Researcher: The target is a VapC family toxin from a type II toxin-antitoxin system in Bacteroidota, and the binder is a nanobody.

Target sequence: MILLDTNILIEIIRKNGEIIRKCDDLGTSNLAISSITRYEFLLGSRDKKSFTDNLRFVGKFQTIPINEEIDMVFSHLCEKYALSHRPSIPDILIAATVLHHAYLLYTLNTRDFRFIPDIQFVI

Starting nanobody: QVQLQESGGGLVQPGGSLRLSCAASGTNVGSYIMGWYRQAPGKERELVASIFSDGSTIYAESVEGRFTISRDNVKNTLYLQMNSLKPEDTAMYYCRDLKYDSWGQGTQVTVSS

The two are predicted to dock like this:
Amino acid sequence: MILLDTNILIEIIRKNGEIIRKCDDLGTSNLAISSITRYEFLLGSRDKKSFTDNLRFVGKFQTIPINEEIDMVFSHLCEKYALSHRPSIPDILIAATVLHHAYLLYTLNTRDFRFIPDIQFVI
Amino acid sequence: QVQLQESGGGLVQPGGSLRLSCAASGTNVGSYIMGWYRQAPGKERELVASIFSDGSTIYAESVEGRFTISRDNVKNTLYLQMNSLKPEDTAMYYCRDLKYDSWGQGTQVTVSS
């Protein structure tokens, strides 16, 4: 299973051919998004029409909920790295999700995650 | 191929201690996050403890202060030291390698007077 970051979803909407081909090669049934990514993307909508279109778009992906075990990993990562790296909350929730489920992470910003041990990336 | 073999379960009185072992092959216990999970009858499998490649650890709130996860990279073995055992700790305990998402067959822990 491969978890997509928000920046990947944005590039798909922008019809980035390289990103779309990569997702097709990975297999669309293997692609998922975190609940935080789903709502981050939806909250970026400008009006009712774009919200409806975006809701339809994110509905194509399996949404992975945040559970108690993901929250435990998230809390640990926040406590450990808050001052040293000042990571964003969405990024740490995504990291906790991939670590808990043993997923691969597909993101354009692997640099933002490298300080976290044991994350496996899509190249 | 990854193989994980748990051992060290058994019957113990409340307040007792057990040490679980997970012998690994086809993977390196020190190179990636590993965990202990448990499943009581009629309940879902839950995380007990995890250890990251950098040695940092996470514990379920119900076991914090009583259980200790560790590993021996030379023996390629993951451990769970369980102290101050309670009847609520009665479960099948599983070792998991998260790099390959592989599970052991489990070892039973029963805490009963």
């Amino acid at each position: 299973m491969i978890l997509l970051d928000t920046n990947i979803l944005i590039e798909i909407i922008r019809k980035n051919g390289e990103i779309i081909r990569k997702c097709d090669d990975l297999g669309t049934s293997n692609l998922a998004i975190s609940s935080i990514t789903r709502y981050e993307f939806l909250l970026g909508s400008r009006d009712k029409k774009s919200f409806t279109d975006n809701l339809r778009f994110v509905g194509k992906f399996q949404t992975i909920p945040i559970n108690e075990e993901i929250d435990m990993v998230f809390s640990h990562l926040c406590e450990k790295y808050a001052l040293s790296h000042r990571p964003s909350i969405p990024d740490i929730l995504i990291a906790a999700t991939v670590l808990h489920h043993a997923y691969l992470l597909y993101t354009l910003n692997t640099r933002d995650f490298r300080f976290i041990p044991d994350i496996q990336f899509v190249i | 191929q990854v193989q994980l073999q748990e051992s060290g379960g058994g019957l113990v009185q409340p307040g007792g201690s057990l040490r679980l072992s997970c012998a690994a092959s086809g993977t390196n216990v020190g190179s990636y996050i590993m965990g202990w999970y448990r499943q009581a009858p009629g309940k879902e499998r839950e995380l007990v403890a995890s250890i990251f490649s950098d040695g940092s650890t996470i514990y379920a709130e119900s076991v914090e202060g009583r259980f200790t996860i560790s590993r021996d990279n030379v023996k390629n073995t993951l451990y769970l030291q369980m102290n101050s055992l309670k009847p609520e700790d009665t479960a099948m305990y599983y070792c998991r390698d998260l790099k390959y998402d592989s599970w052991g067959q489990g070892t039973q822990v029963t805490v009963s007077s």

Where does the nanobody sit?

Modeller: On a mostly helical patch of the target, including Glu69, Met72, Val73, His76, Lys80, Leu99, His100 and His101, with Ala102, Pro117, Asp118 and Gln120 in loops. Numbering is sequential along each chain, not by an antibody scheme. All structures and binding changes here are computed predictions, not laboratory measurements.

Researcher: Each variant is compared with the best design so far, the reference. What does Lys99Ser in the nanobody's CDR3 do?

Modeller: The modelled interface deteriorates. Lysine and serine both only graze target Gln120, so the contacts don't explain why.

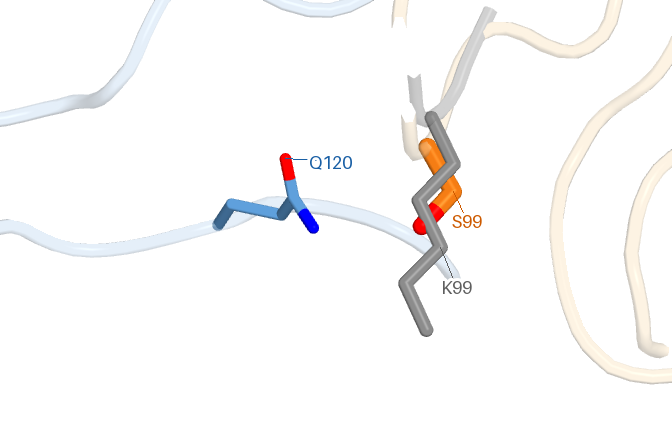
Lys99Ser beside target Gln120, with the old side chain gray, the new one orange and the target blue. In every panel, a dashed line is a polar contact in that particular model; the discussion ignores those that don't recur across predictions.

Researcher: What about Arg96Gly/Asp101Ser, both in CDR3?

Modeller: The interface deteriorates sharply, and the nanobody has no reliable predicted placement. In the reference, its Arg96 hydrogen-bonds to the target's His100 backbone, while its Asp101 brushes target Ala102. Either swap could be responsible.

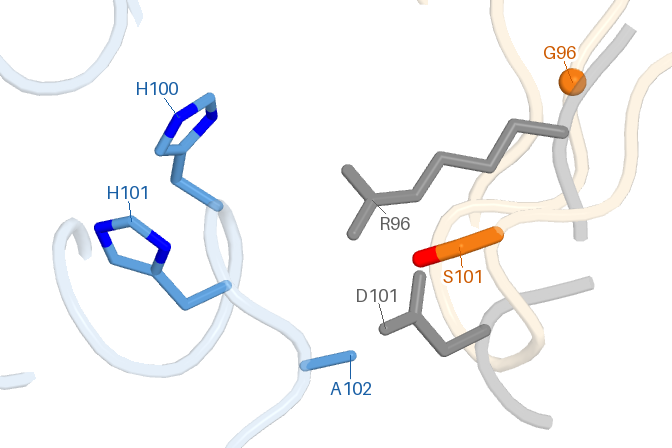
Arg96Gly/Asp101Ser with target His100, His101 and Ala102.

Researcher: And Phe52Leu/Asp54Leu in CDR2?

Modeller: Again a large deterioration, with an uncertain pose. The pair removes a ring lying against target His76 and Pro117, and a carboxylate forming a salt bridge with target Lys80. This variant cannot separate those losses.

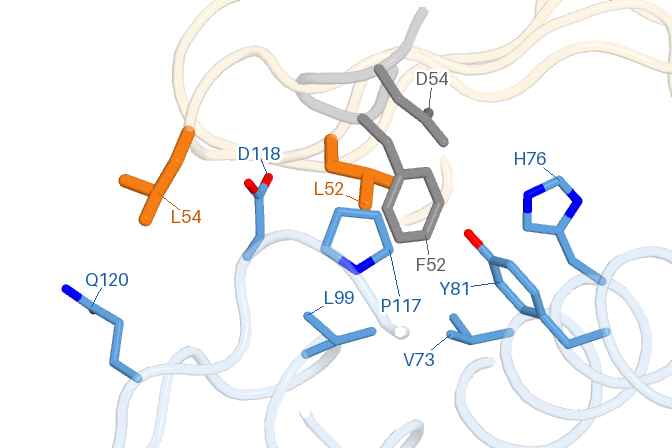
Phe52Leu/Asp54Leu near target His76, Tyr81, Pro117 and Asp118.

Researcher: How does Arg96Thr fare?

Modeller: The modelled interface deteriorates, and no dependable pose emerges. Threonine is probably too short to reach the target's His100 backbone as arginine does.

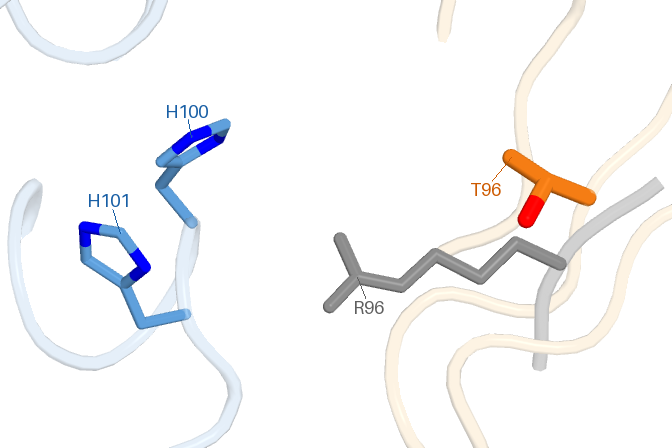
Arg96Thr with target His100 and His101.

Researcher: What happens with Phe52Asp?

Modeller: The prediction deteriorates severely. A small, charged group is presumably a poor substitute for a broad ring against target His76 and Pro117, though the pose is too uncertain to assign new contacts.

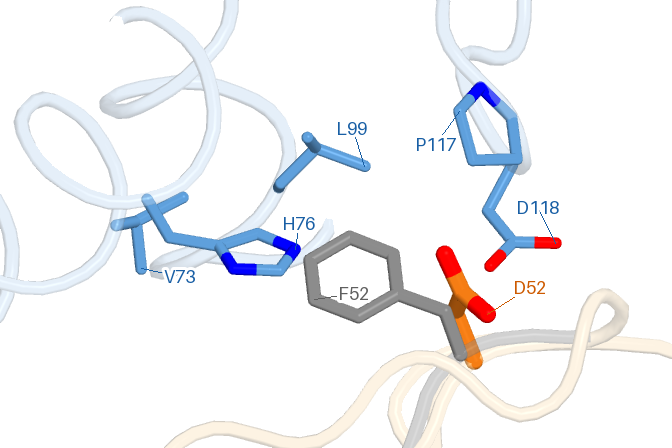
Phe52Asp laid onto the reference pose, near target His76 and Pro117.

Researcher: And Tyr32Phe/Leu98Phe, in CDR1 and CDR3?

Modeller: The modelled interface improves, and this variant becomes the reference. Binder Phe32 loses tyrosine's hydrogen bonds to the target's Asp118 backbone and Gln120 but still rests against both residues. Binder Phe98 settles against target Leu99 and His100, which leucine only skimmed. That fuller packing may be the gain, but neither swap is isolated.

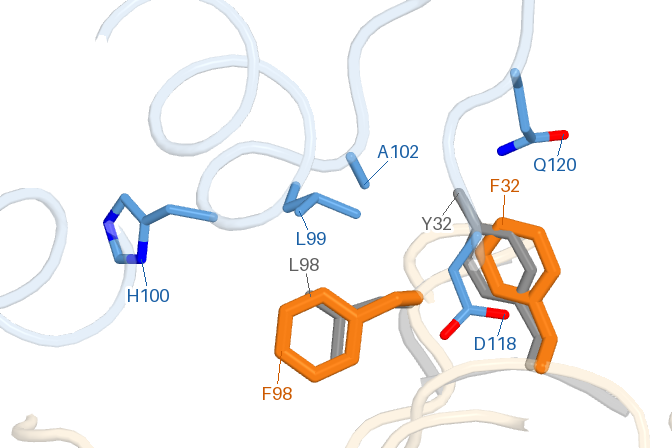
Tyr32Phe/Leu98Phe with target Leu99, His100, Ala102, Asp118 and Gln120.

Researcher: What does Ile58Leu in CDR2 do?

Modeller: The modelled interface is essentially unchanged, so isoleucine stays. Leucine keeps the contacts with target Val73 and His76 and adds Met72, while the binder's Ile33 backbone gains a hydrogen bond to target Asp118. Either aliphatic shape seems to suit this helix face.

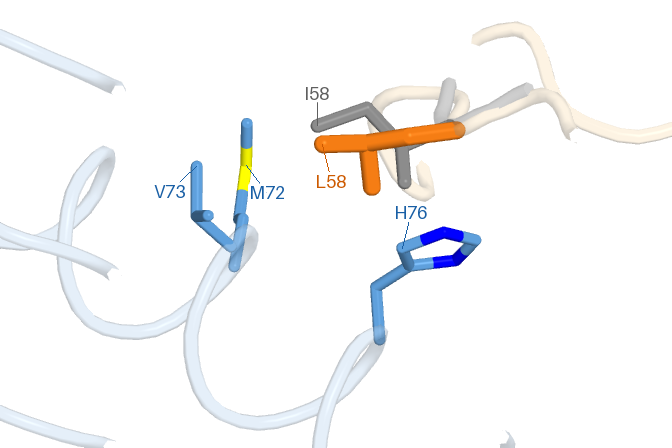
Ile58Leu with target Met72, Val73 and His76.

Researcher: And Phe32Ile?

Modeller: That makes the predicted interface deteriorate. The ring covered target Asp118 and Gln120, whereas isoleucine hardly reaches Asp118. Packing shifts elsewhere too: binder Ile33 and Lys99 gain target Leu99 and Gln120 respectively, while binder Phe52 and Phe98 lose target Pro117 and Leu99. A flat ring may seat the loops better.

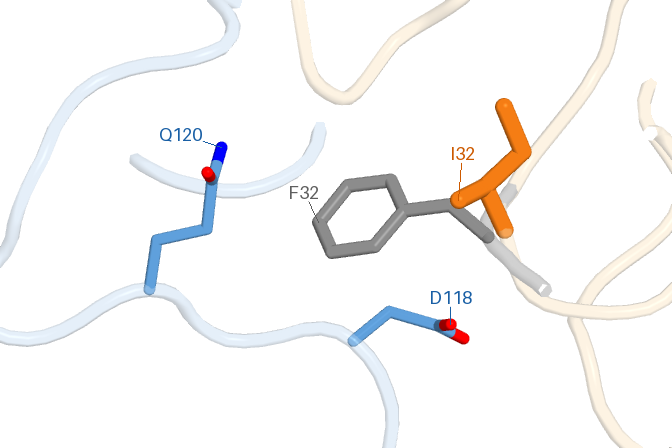
Phe32Ile with target Asp118 and Gln120.

Researcher: How about Lys99Asn?

Modeller: The interface deteriorates in the model. In this reference, binder Lys99 hydrogen-bonds to target Gln120 through its backbone. Asparagine also hydrogen-bonds to that residue, so the cause is unclear.

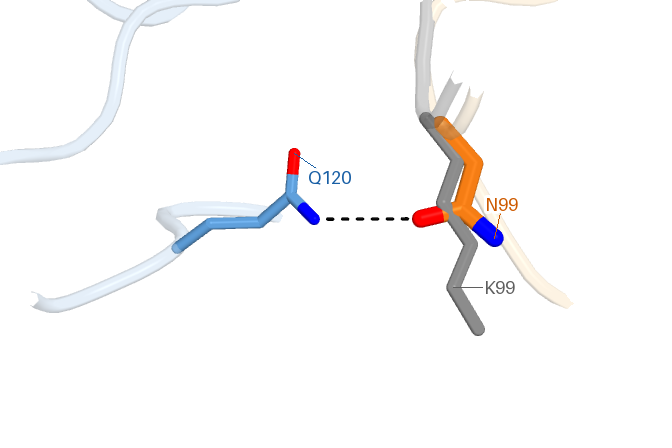
Lys99Asn beside target Gln120.

Researcher: What does Phe52Leu do alone?

Modeller: The modelled interface deteriorates steeply. Leucine keeps target Pro117 but loses His76, and binder Asp101 comes off target Ala102. Hydrophobicity alone appears insufficient where an aromatic face can meet the histidine.

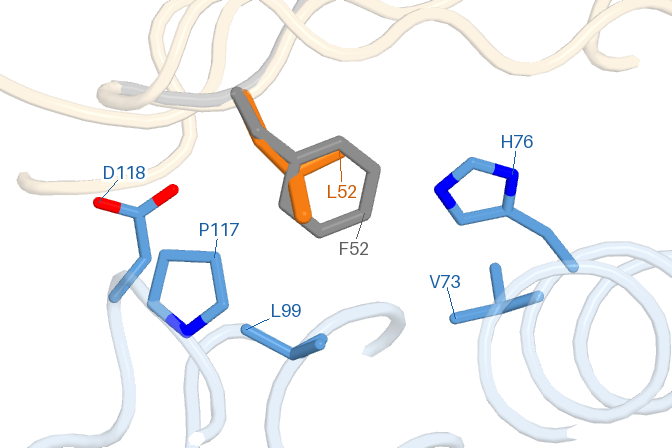
Phe52Leu near target Val73, His76, Leu99 and Pro117.

Researcher: And Phe98Tyr?

Modeller: The prediction improves, and tyrosine is carried forward. The ring still lies against target Leu99 and His100 and now reaches Ala102. No new hydrogen bond appears, so the hydroxyl may simply extend the fit.

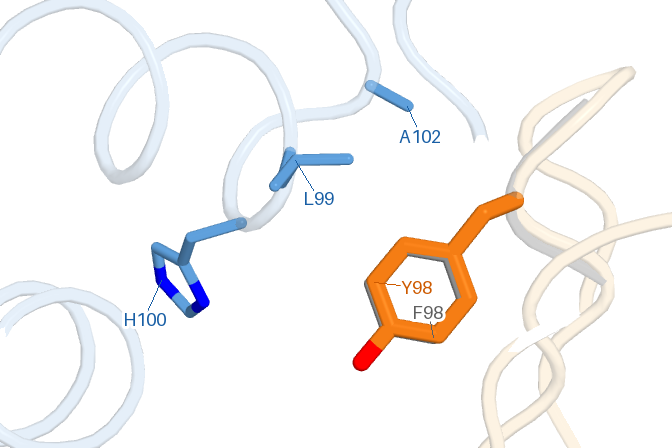
Phe98Tyr with target Leu99, His100 and Ala102.

Researcher: What about Ile33Met in CDR1?

Modeller: The modelled interface improves, giving a new reference. Methionine keeps isoleucine's contact with target Asp118, adds a backbone hydrogen bond to it and reaches target Leu99, although binder Ile58 loses target Met72. The longer, flexible chain plausibly gets to nonpolar surface more easily.

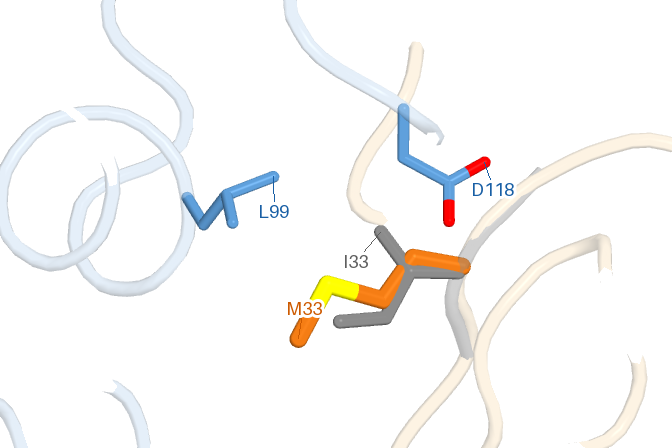
Ile33Met with target Leu99 and Asp118.

Researcher: How does Asp101Met turn out?

Modeller: The predicted interface deteriorates greatly. Both side chains sit against target Ala102, so the contacts offer no explanation. Aspartate might help shape CDR3, but that is conjecture.

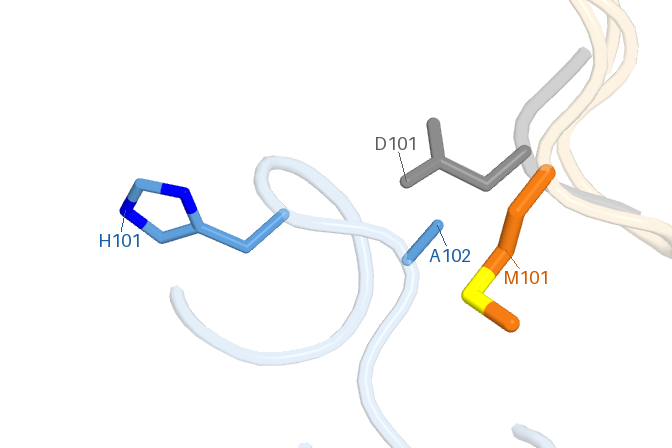
Asp101Met with target His101 and Ala102.

Researcher: And Phe32Tyr/Tyr98Lys?

Modeller: A sharp deterioration follows in the model. Binder Tyr32 keeps its packing and regains the hydrogen bond to the target's Asp118 backbone. Binder Lys98 bonds to the target's His100 backbone but gives up the ring's packing on Leu99 and His100. Lost packing may outweigh the added bonds, though the swaps aren't separated.

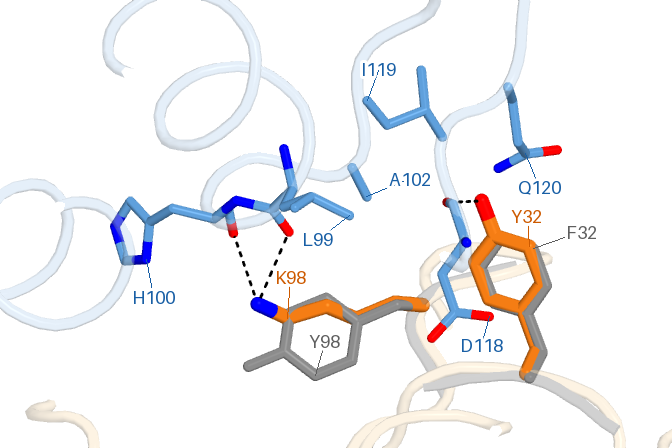
Phe32Tyr/Tyr98Lys with target Leu99, His100, Asp118 and Gln120.

Researcher: What does Phe52Asn give?

Modeller: The modelled interface deteriorates heavily. Instead of pressing on target His76 and Pro117, asparagine makes only glancing contacts there and at Lys80 and Asp118. Binder Met33 also loses its backbone bond to target Asp118. As with aspartate and leucine, the missing ring is the likely cause.

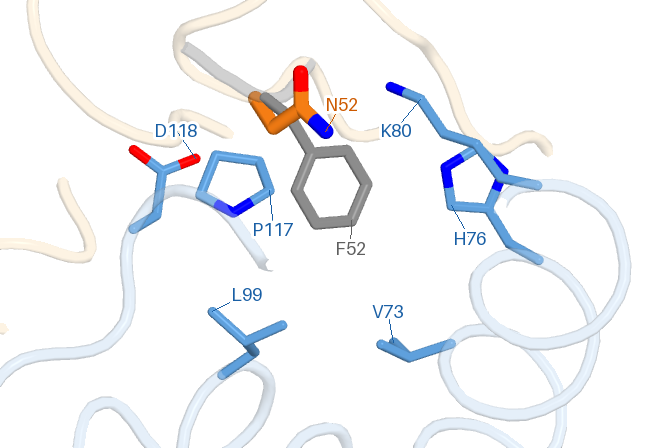
Phe52Asn near target His76, Lys80, Pro117 and Asp118.

Researcher: And Arg96Asn?

Modeller: The prediction deteriorates by a wide margin. Arginine here hydrogen-bonds to the backbones of target His100 and His101, while asparagine holds no lasting contact. The binder's framework Leu47 also loses target Met72. Polarity without arginine's reach seems inadequate.

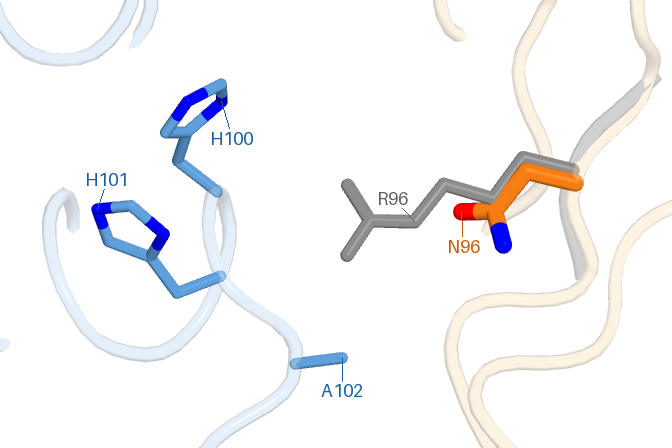
Arg96Asn with target His100, His101 and Ala102.

Researcher: What about Lys99Thr/Asp101Ile?

Modeller: The modelled interface deteriorates strongly. Threonine loses lysine's backbone bond to target Gln120, while isoleucine stays against target Ala102. Binder Ser56 loses its bond to target His76, and binder Tyr98 leaves target Leu99. New packing of binder Phe52 on target Leu99 and binder Asp54 on target Pro117 apparently doesn't compensate. Neither swap can be singled out.

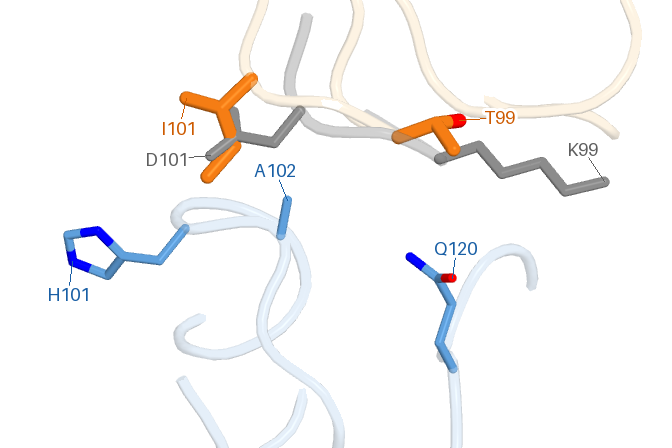
Lys99Thr/Asp101Ile with target His101, Ala102 and Gln120.

Researcher: And Ile58Leu/Tyr98Gly?

Modeller: With these, the predicted interface deteriorates. Leucine preserves the contacts with target Val73 and His76, but glycine gives up target Leu99 and His100 and merely skims Ala102 and Gln120. Since Ile58Leu is neutral in an earlier reference, removing the ring is the likelier cause.

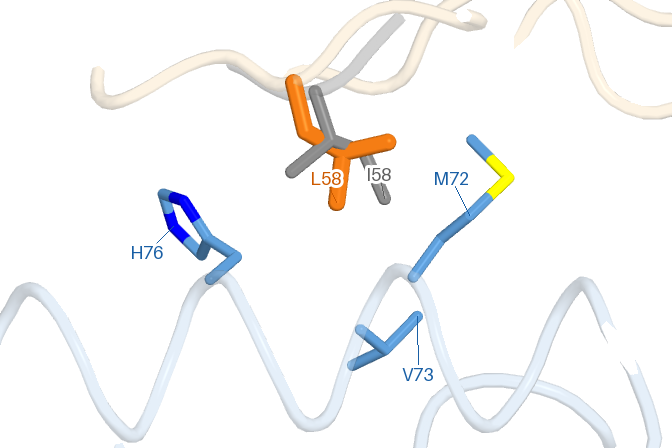
Ile58Leu with target Met72, Val73 and His76.

Researcher: What does Lys99Gln do?

Modeller: The modelled interface holds about level, and the reference keeps lysine. Glutamine retains the backbone hydrogen bond to target Gln120. Given the serine and asparagine results, length may matter more than charge here.

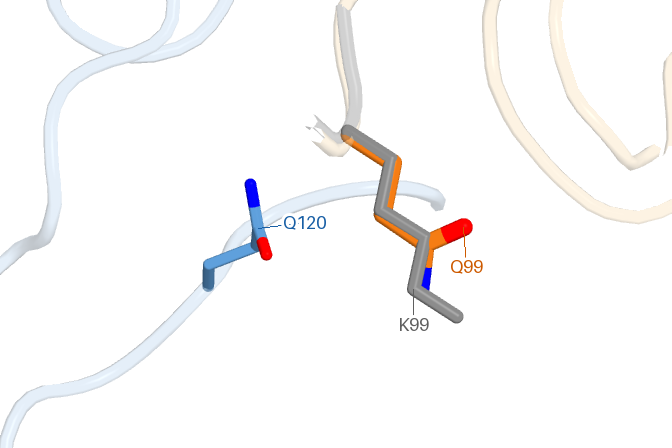
Lys99Gln beside target Gln120.

Researcher: Which design comes out best overall?

Modeller: The one carrying Tyr32Phe/Ile33Met/Leu98Tyr. Its interface is confidently predicted and greatly improved over the start.

Final nanobody: QVQLQESGGGLVQPGGSLRLSCAASGTNVGSFMMGWYRQAPGKERELVASIFSDGSTIYAESVEGRFTISRDNVKNTLYLQMNSLKPEDTAMYYCRDYKYDSWGQGTQVTVSS

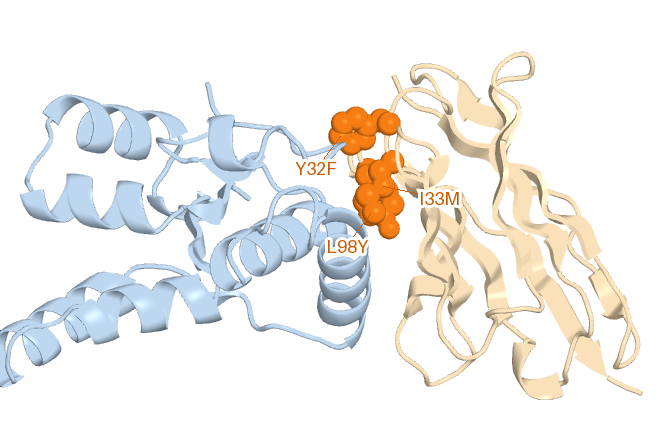
The final complex, with the target pale blue, the binder pale orange and the side chains changed by Tyr32Phe/Ile33Met/Leu98Tyr as orange spheres.

Researcher: So what does this target want from a binder?

Modeller: The predictions favor aromatic rings at three binder positions: Phe52 against target His76 and Pro117, Phe32 over target Asp118 and Gln120, and Tyr98 on target Leu99 and His100. They also favor a flexible methionine at binder position 33 to reach target Leu99, and isoleucine or leucine at 58 against target Val73 and His76.

Among the binder's polar residues, they favor Arg96 reaching the target's His100 and His101 backbone, a long lysine or glutamine at 99, and aspartate at 101. The final model also keeps bonds from the binder's Leu47 backbone to target Glu69, binder Ser53 to target Asp118, binder Asp54 to target Lys80, and binder Ser56 to target His76 and Lys80, though no variant tests these individually.

In the binder, the predictions argue against replacing the rings with nonaromatic side chains, especially at 52, shortening 96 or 99, or making 101 hydrophobic. An added hydrogen bond should not be expected to make up for lost packing.